Mutations in an antibody Fv against a DUF2007 domain-containing protein

Target, a DUF2007 domain-containing protein from Gammaproteobacteria: MKPVYHPQNTIEAHLIRGMLAQQGIECVIQGEYLQGGLGELPMAGTLAVLVSENTFDSAREIIASYEQSLLA

Starting Fv: VH: EVQLQQSGPELVKPGASVKISCKASGYTFTKGLMNWVKQSHGKSLEWIGNILPGIGHTSYNQKFKGKATLTVDKSSTTAYMELRSLTSEDSAVYYCTRIDFSVAAFDYWGQGTTLTVSS VL: DIVMTQSHKFMSTSVGDRVSITCKASQDVGNDLAWYQQKPGQSPKLLIYSASNRFTGVPDRFTGSGSGTDFTFTISSVQAEDLAVYYCQQLHSVPLTFGGGTKLEIK

Modelled complex:
Amino acid sequence: MKPVYHPQNTIEAHLIRGMLAQQGIECVIQGEYLQGGLGELPMAGTLAVLVSENTFDSAREIIASYEQSLLA
Amino acid sequence: EVQLQQSGPELVKPGASVKISCKASGYTFTKGLMNWVKQSHGKSLEWIGNILPGIGHTSYNQKFKGKATLTVDKSSTTAYMELRSLTSEDSAVYYCTRIDFSVAAFDYWGQGTTLTVSS
Amino acid sequence: DIVMTQSHKFMSTSVGDRVSITCKASQDVGNDLAWYQQKPGQSPKLLIYSASNRFTGVPDRFTGSGSGTDFTFTISSVQAEDLAVYYCQQLHSVPLTFGGGTKLEIK
């Protein structure tokens, strides 16, 4: 599993997951879960979208298109 | 001075469709995530779905799939929500509201559009 | 779906009092929680995002606290203009969901 994008928050993370899923690319959102719910704090600055090495290049193309769309 | 200006109130008959507009100004339209929210009389707020204006990607609350269709016109910086097959249960105030990716909350809201579905 | 519960539908208070409104999530939402104020006849307004951050222009008397499943919104000294319904909302996962609201009434 390899990081393809670092979202600012969980809303952006799930938006990215939805876009990848529409292209048949599965991903994992790292940093979304709390261990046991005790003594651990969410670390929003550590969110990452992970894909398999086999799908990394395809995922990066989708992410690049998303990033460019934000510019106008 | 972010502003979201919605179209005016609608009075419609059951079975009809309606299209509510939300004109955005004061920010770069493609940098926000446009959301729609329903508020029924005497009830809480319900998230309907959102659209990413730059590429047209949509996400829907499962409850509203088949009821609502979200679109945008980038040239007019306007978001639209179409509601079809209207029933009296669709009578509500509908809001457009945006998420700025740096805030991760609904930071600006339209003034609301009152929809009344009546025989 | 994550259910957001505000246990008090109504709360009655007086100008100058401290009031706290609670919100409980049915599962862990981290800090992905916002508070909104809706005055009569108006759209909701964002007060607090990320559980504890005041939005631009929001007075200091409004604070948020908590994480995970238990959240509190506090008005340190209630003003007459604080008559409103207050909603919590999770932004952790879709569908995004709101609490049922707490109406603050001022005697």

The site is mostly helical. Target Ile11, Leu15, Met19, Tyr66 and Leu70 offer hydrophobic surface, while Asn9, Thr10, His14, Gln22 and Glu32 supply polar groups. Binder residues are marked VH or VL, and numbering is sequential along each chain. Every structure and binding outcome described here is computed, not measured.

The starting Fv is the first baseline. VH Lys31 lies against target Leu70, VH Leu52 against Leu15 and Tyr66, and VH His57 against Gly18, Met19 and Gln22. CDR-H3 covers target Asn9, Ile11, Glu12 and Leu15, and the VL loops meet Thr10, Ile11, His14 and Glu32.

The first design combines VH p.Leu52Phe in CDR-H2 with VH p.Phe101Leu and p.Val103Arg in CDR-H3, and is predicted to bind better. VH Phe52 keeps target Leu15 and Tyr66 and also reaches Leu70, while VH Ile55 settles against Tyr66. VH Leu101 retains the backbone hydrogen bond to target Asn9 and the contact with Leu15 but leaves Glu12, and VH Arg103 only grazes Asn9. VL Asp32 loses its hydrogen bond to target Thr10. Broader coverage of the hydrophobic surface may explain the gain, though no single mutation can be credited. All three enter the baseline.

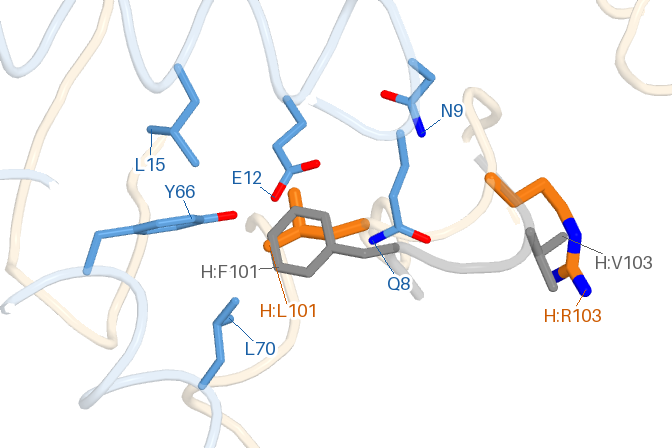
VH p.Phe101Leu and p.Val103Arg, with old side chains in gray, new ones in orange, and target residues including Asn9, Glu12 and Leu15 in blue. Only one of the repeated predictions is pictured each time, with dashes for its possible hydrogen bonds; the discussion ignores those that don't recur across predictions.

Next come VH p.His57Tyr in CDR-H2, VL p.Asp32Glu in CDR-L1 and VL p.Leu91Arg in CDR-L3, a combination predicted to bind worse. VH Tyr57 still covers target Leu15, Gly18 and Met19, but rests against Gln22 without histidine's hydrogen bond. VL Glu32 gains a hydrogen bond to target Thr10. VL Arg91 keeps leucine's contacts with target Thr10 and Ile11, bringing a charged residue beside a hydrophobic one. Elsewhere, VH Ala104 meets target Ile11 and VH Ile55 leaves Tyr66. The lost bond or the new charge could be responsible, but their effects cannot be separated. The baseline stands.

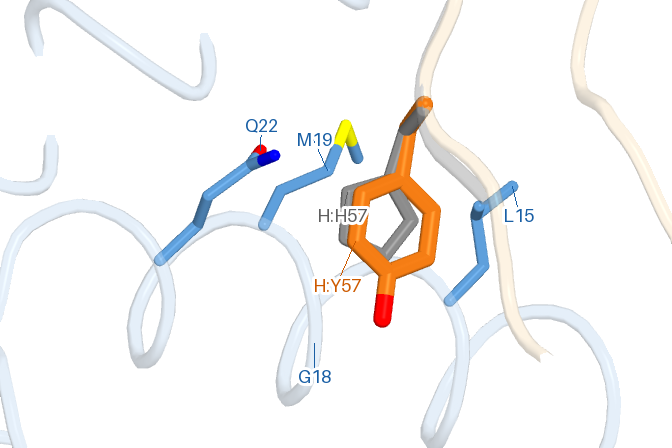
VH p.His57Tyr with target Leu15, Gly18, Met19 and Gln22.

With VL p.Asn31Ser in CDR-L1, predicted binding is about the same. Asparagine only brushes target Gly36, and the shorter serine has no stable contact, so there seems little to lose. The mutation is not kept.

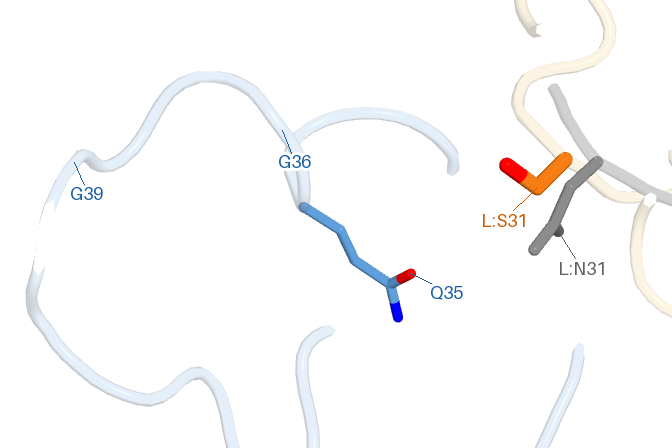
VL p.Asn31Ser with target Gln35, Gly36 and Gly39.

The design with VL p.Ser93Lys in CDR-L3 is predicted to bind much like the baseline. Serine skims target His14, and lysine extends that faint contact to Glu32 and Tyr33. Although lysine can pair with glutamate, no firm interaction appears, and serine stays.

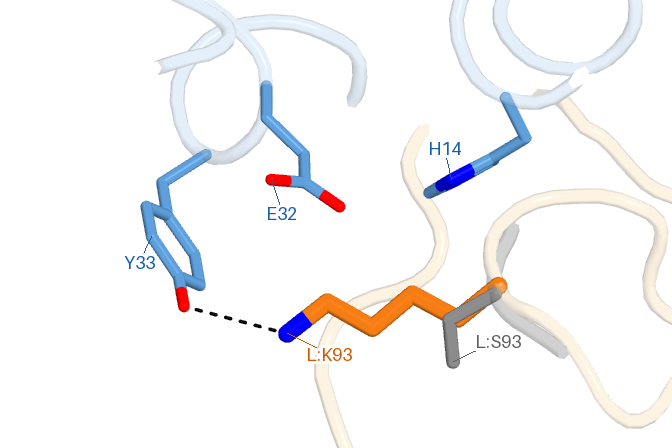
VL p.Ser93Lys with target His14, Glu32 and Tyr33.

VL p.Gly30Asp in CDR-L1 leaves predicted binding essentially unchanged. Neither residue holds a contact with the target, which suggests that the added carboxylate finds no partner there. The baseline keeps glycine.

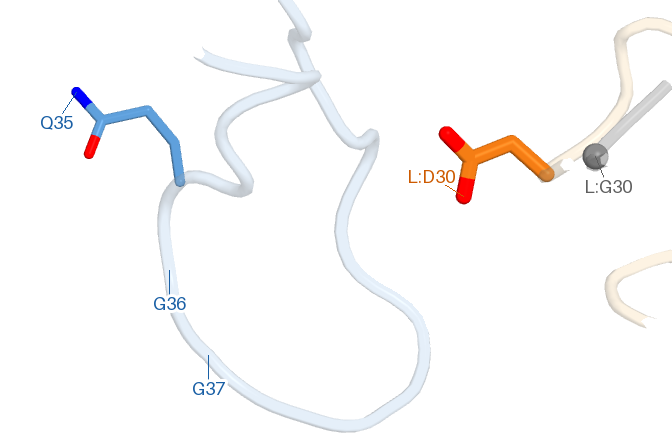
VL p.Gly30Asp with target Gln35, Gly36 and Gly37.

With VL p.Ser93Gly, the Fv is predicted to bind better. Glycine, like serine, only skims target His14, so the contacts do not explain the gain. Since lysine here made no difference, one possibility is that glycine's backbone freedom lets CDR-L3 sit more comfortably. This design becomes the baseline.

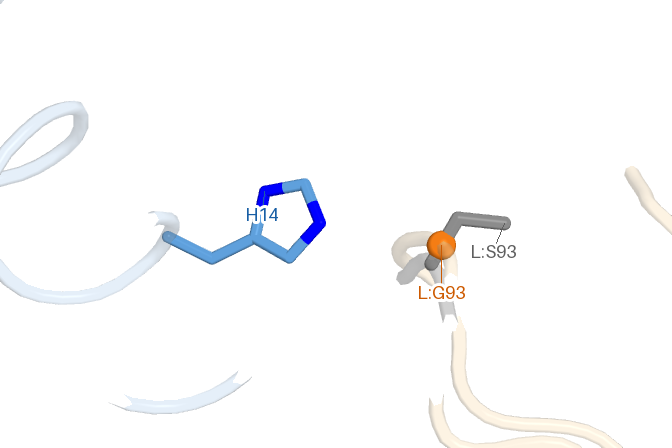
VL p.Ser93Gly beside target His14.

At the neighboring position, VL p.His92Tyr gives a design predicted to bind worse. Tyrosine preserves the backbone hydrogen bond to target His14 and adds packing against Glu32, while VL Asp32 recovers its hydrogen bond to target Thr10. These apparent gains do not account for the result. The larger ring may carry a cost in fit, and histidine is retained.

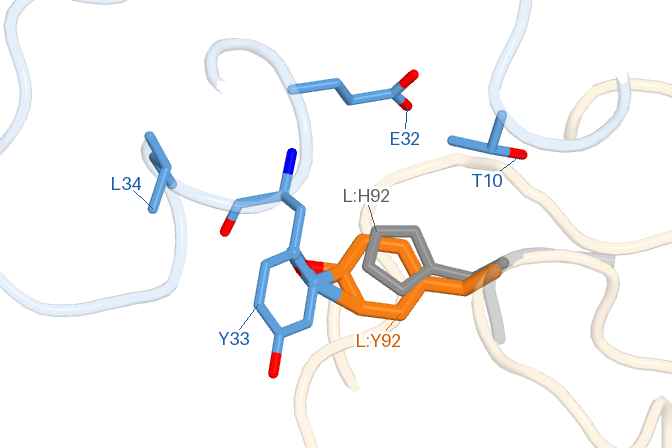
VL p.His92Tyr with target Thr10, Glu32, Tyr33 and Leu34.

VL p.Asn31Ser returns on the baseline containing VL Gly93, and predicted binding holds level. Neither asparagine nor serine steadily engages the target in this setting, so the mutation has little to act on. It is set aside.

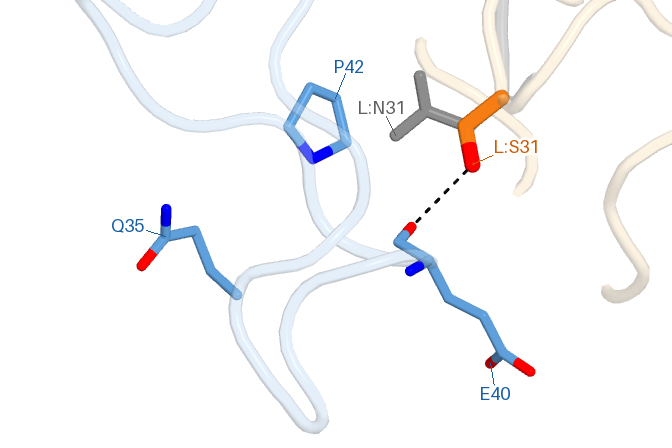
VL p.Asn31Ser with target Gln35, Glu40 and Pro42.

The design with VH p.Phe52Ile in CDR-H2 is predicted to bind worse. Isoleucine keeps target Leu15 and Tyr66 but trades Leu70 for Met19. The surroundings adjust: VH Lys31 picks up target Leu70 and VH Leu33 meets Leu15, while VH His57 leaves Leu15 and VL Leu96 leaves Ile11. Hydrophobicity alone seems insufficient, and a broad, flat ring probably spans this patch better than a short, branched side chain. Phenylalanine stays.

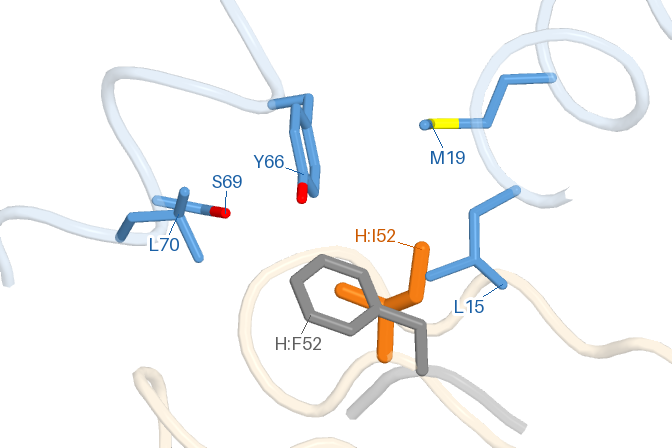
VH p.Phe52Ile with target Leu15, Met19, Tyr66, Ser69 and Leu70.

VL p.Val94Leu in CDR-L3 yields an Fv predicted to bind better. Both residues lie against target His14, and VH His57 now packs against target Gln22 as well. Leucine's extra reach may give a closer fit to the target's imidazole ring and subtly reseat the interface. The mutation joins the baseline.

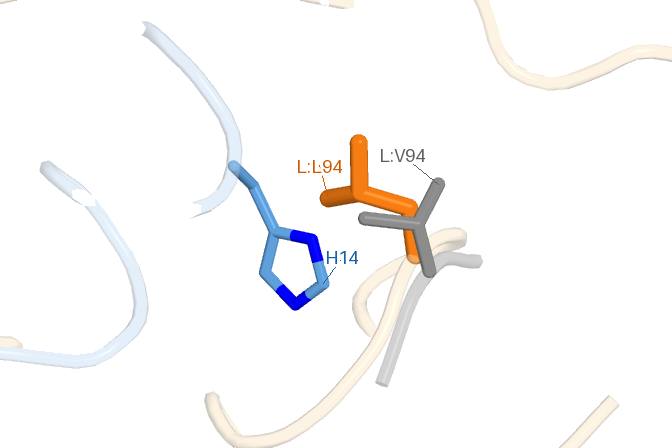
VL p.Val94Leu beside target His14.

On this baseline, VL p.Asn31Ser makes no appreciable difference to predicted binding. Neither side chain has a lasting target contact, consistent with a position outside the working interface. Asparagine remains.

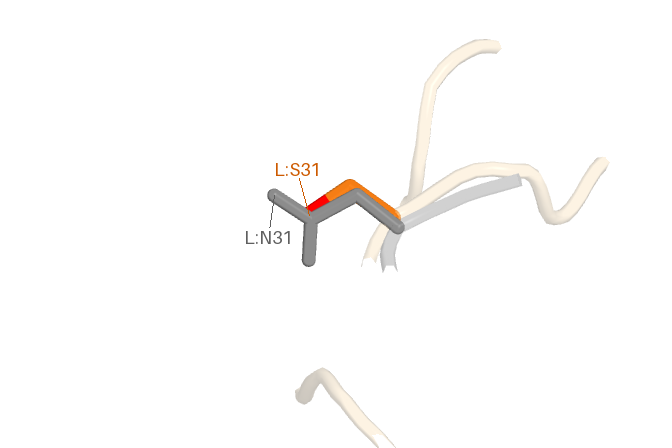
VL p.Asn31Ser, with no target residue near enough to be drawn.

With VH p.Leu33Asn in CDR-H1, the design is predicted to bind far worse. Leucine only grazes target Ile11, and asparagine only grazes Leu15, so direct contacts say little about so large a change. However, VH Phe52 loses target Leu70, even as VH Ile55 gains Met19 and VL Asp32 hydrogen bonds to Thr10. Leucine may support the hydrophobic packing of the surrounding loops in a way that a polar amide cannot. The baseline is unchanged.

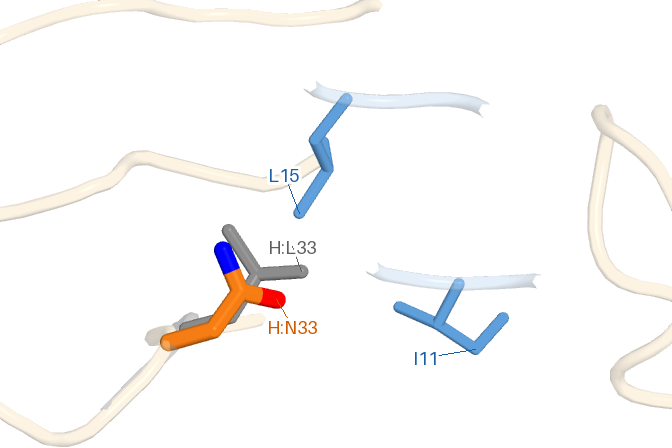
VH p.Leu33Asn with target Ile11 and Leu15.

The design with VH p.Ile55Leu in CDR-H2 is predicted to bind about as well as the baseline. Leucine maintains the contact with target Tyr66 and adds Ser69. Either aliphatic side chain appears adequate against the tyrosine ring, and isoleucine is kept.

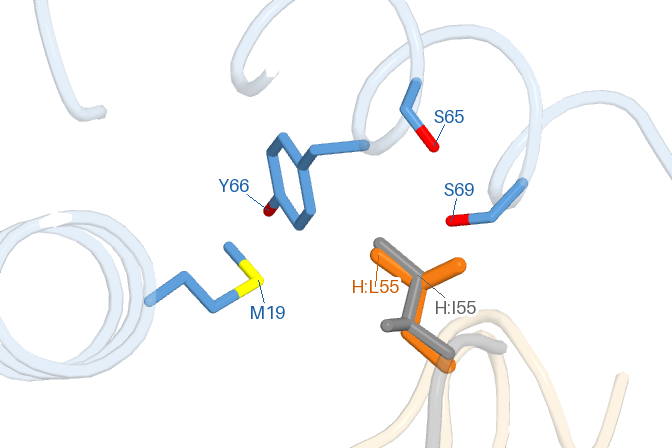
VH p.Ile55Leu with target Met19, Ser65, Tyr66 and Ser69.

Combining VH p.Phe52Leu in CDR-H2, VH p.Ser102Phe in CDR-H3 and VL p.Leu94Ile in CDR-L3 gives a design predicted to bind far worse. VH Leu52 holds target Tyr66 but loses Leu15 and Leu70. VH Phe102 presses against target Gln8, where serine lightly touched Gln8 and Asn9, and VL Ile94 stays on His14. The Fv shifts on the target, with VH Ile55 losing its packing against Tyr66 and VH His57 its packing against Gln22. Removing the ring at VH 52 fits the earlier loss there, but added bulk in CDR-H3 or altered branching at VL 94 could also contribute. None is carried forward.

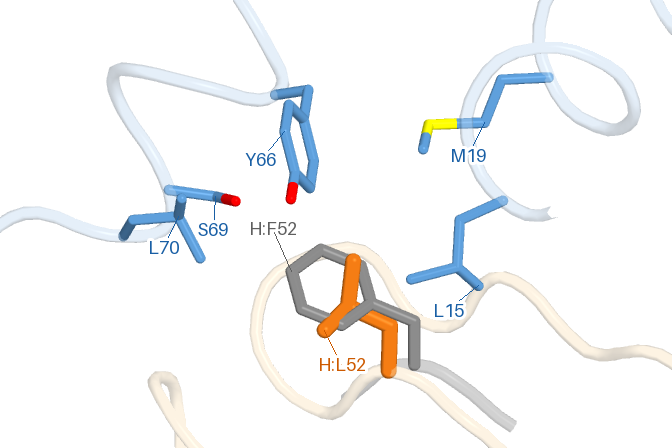
VH p.Phe52Leu with target Leu15, Met19, Tyr66, Ser69 and Leu70.

With VL p.Leu91Phe in CDR-L3, the Fv is predicted to bind worse. The backbone hydrogen bond to target Thr10 and the packing against Ile11 both persist, leaving no explanation in the contacts. The space beside target Ile11 may suit leucine better than a larger, rigid ring. Leucine is retained.

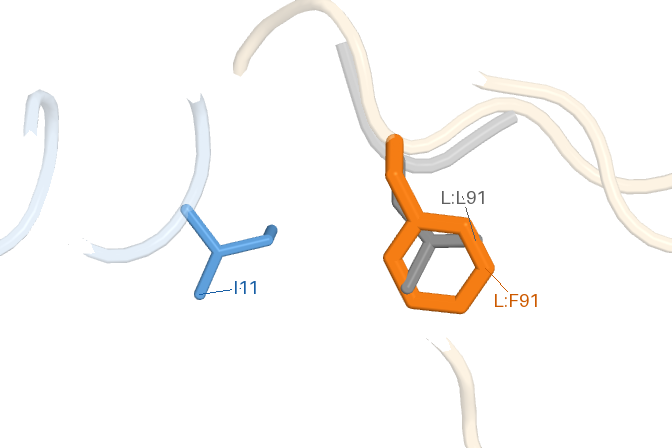
VL p.Leu91Phe beside target Ile11.

The best design overall carries VH p.Leu52Phe, p.Phe101Leu and p.Val103Arg with VL p.Ser93Gly and p.Val94Leu. It is predicted to bind far better than the starting Fv, with moderate confidence in the modelled interface.

Final Fv: VH: EVQLQQSGPELVKPGASVKISCKASGYTFTKGLMNWVKQSHGKSLEWIGNIFPGIGHTSYNQKFKGKATLTVDKSSTTAYMELRSLTSEDSAVYYCTRIDLSRAAFDYWGQGTTLTVSS VL: DIVMTQSHKFMSTSVGDRVSITCKASQDVGNDLAWYQQKPGQSPKLLIYSASNRFTGVPDRFTGSGSGTDFTFTISSVQAEDLAVYYCQQLHGLPLTFGGGTKLEIK

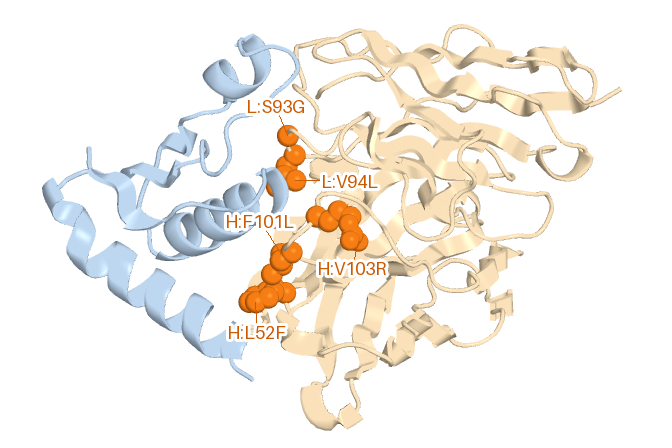
The whole final complex, with the target in pale blue, the binder in pale orange and side chains that differ from the start as orange spheres.

The predictions favor a binder that covers this target's hydrophobic surface with closely fitting side chains. They prefer phenylalanine at VH 52 across target Leu15, Tyr66 and Leu70, with isoleucine or leucine at VH 55 beside Tyr66. Aliphatic VH Ile99, VL Leu91 and VL Leu96 surround target Ile11, and VH Leu33 appears important despite little direct contact. Near target His14, leucine is favored at VL 94 and glycine at VL 93. The modelled polar anchors are the hydrogen bond from VH His57 to target Gln22 and the backbone hydrogen bonds from VH Leu101 to Asn9, VL Leu91 to Thr10 and VL His92 to His14.

The predictions argue against asparagine at VH 33, smaller aliphatic residues at VH 52, bulkier residues at VL 91 and tyrosine at VL 92. They show no benefit from the mutations tried at VL 30 and 31. A hydrogen bond from VL 32 to target Thr10 is also a poor guide, since it appears in several designs predicted to bind worse, and preserving the hydrophobic fit seems to matter more.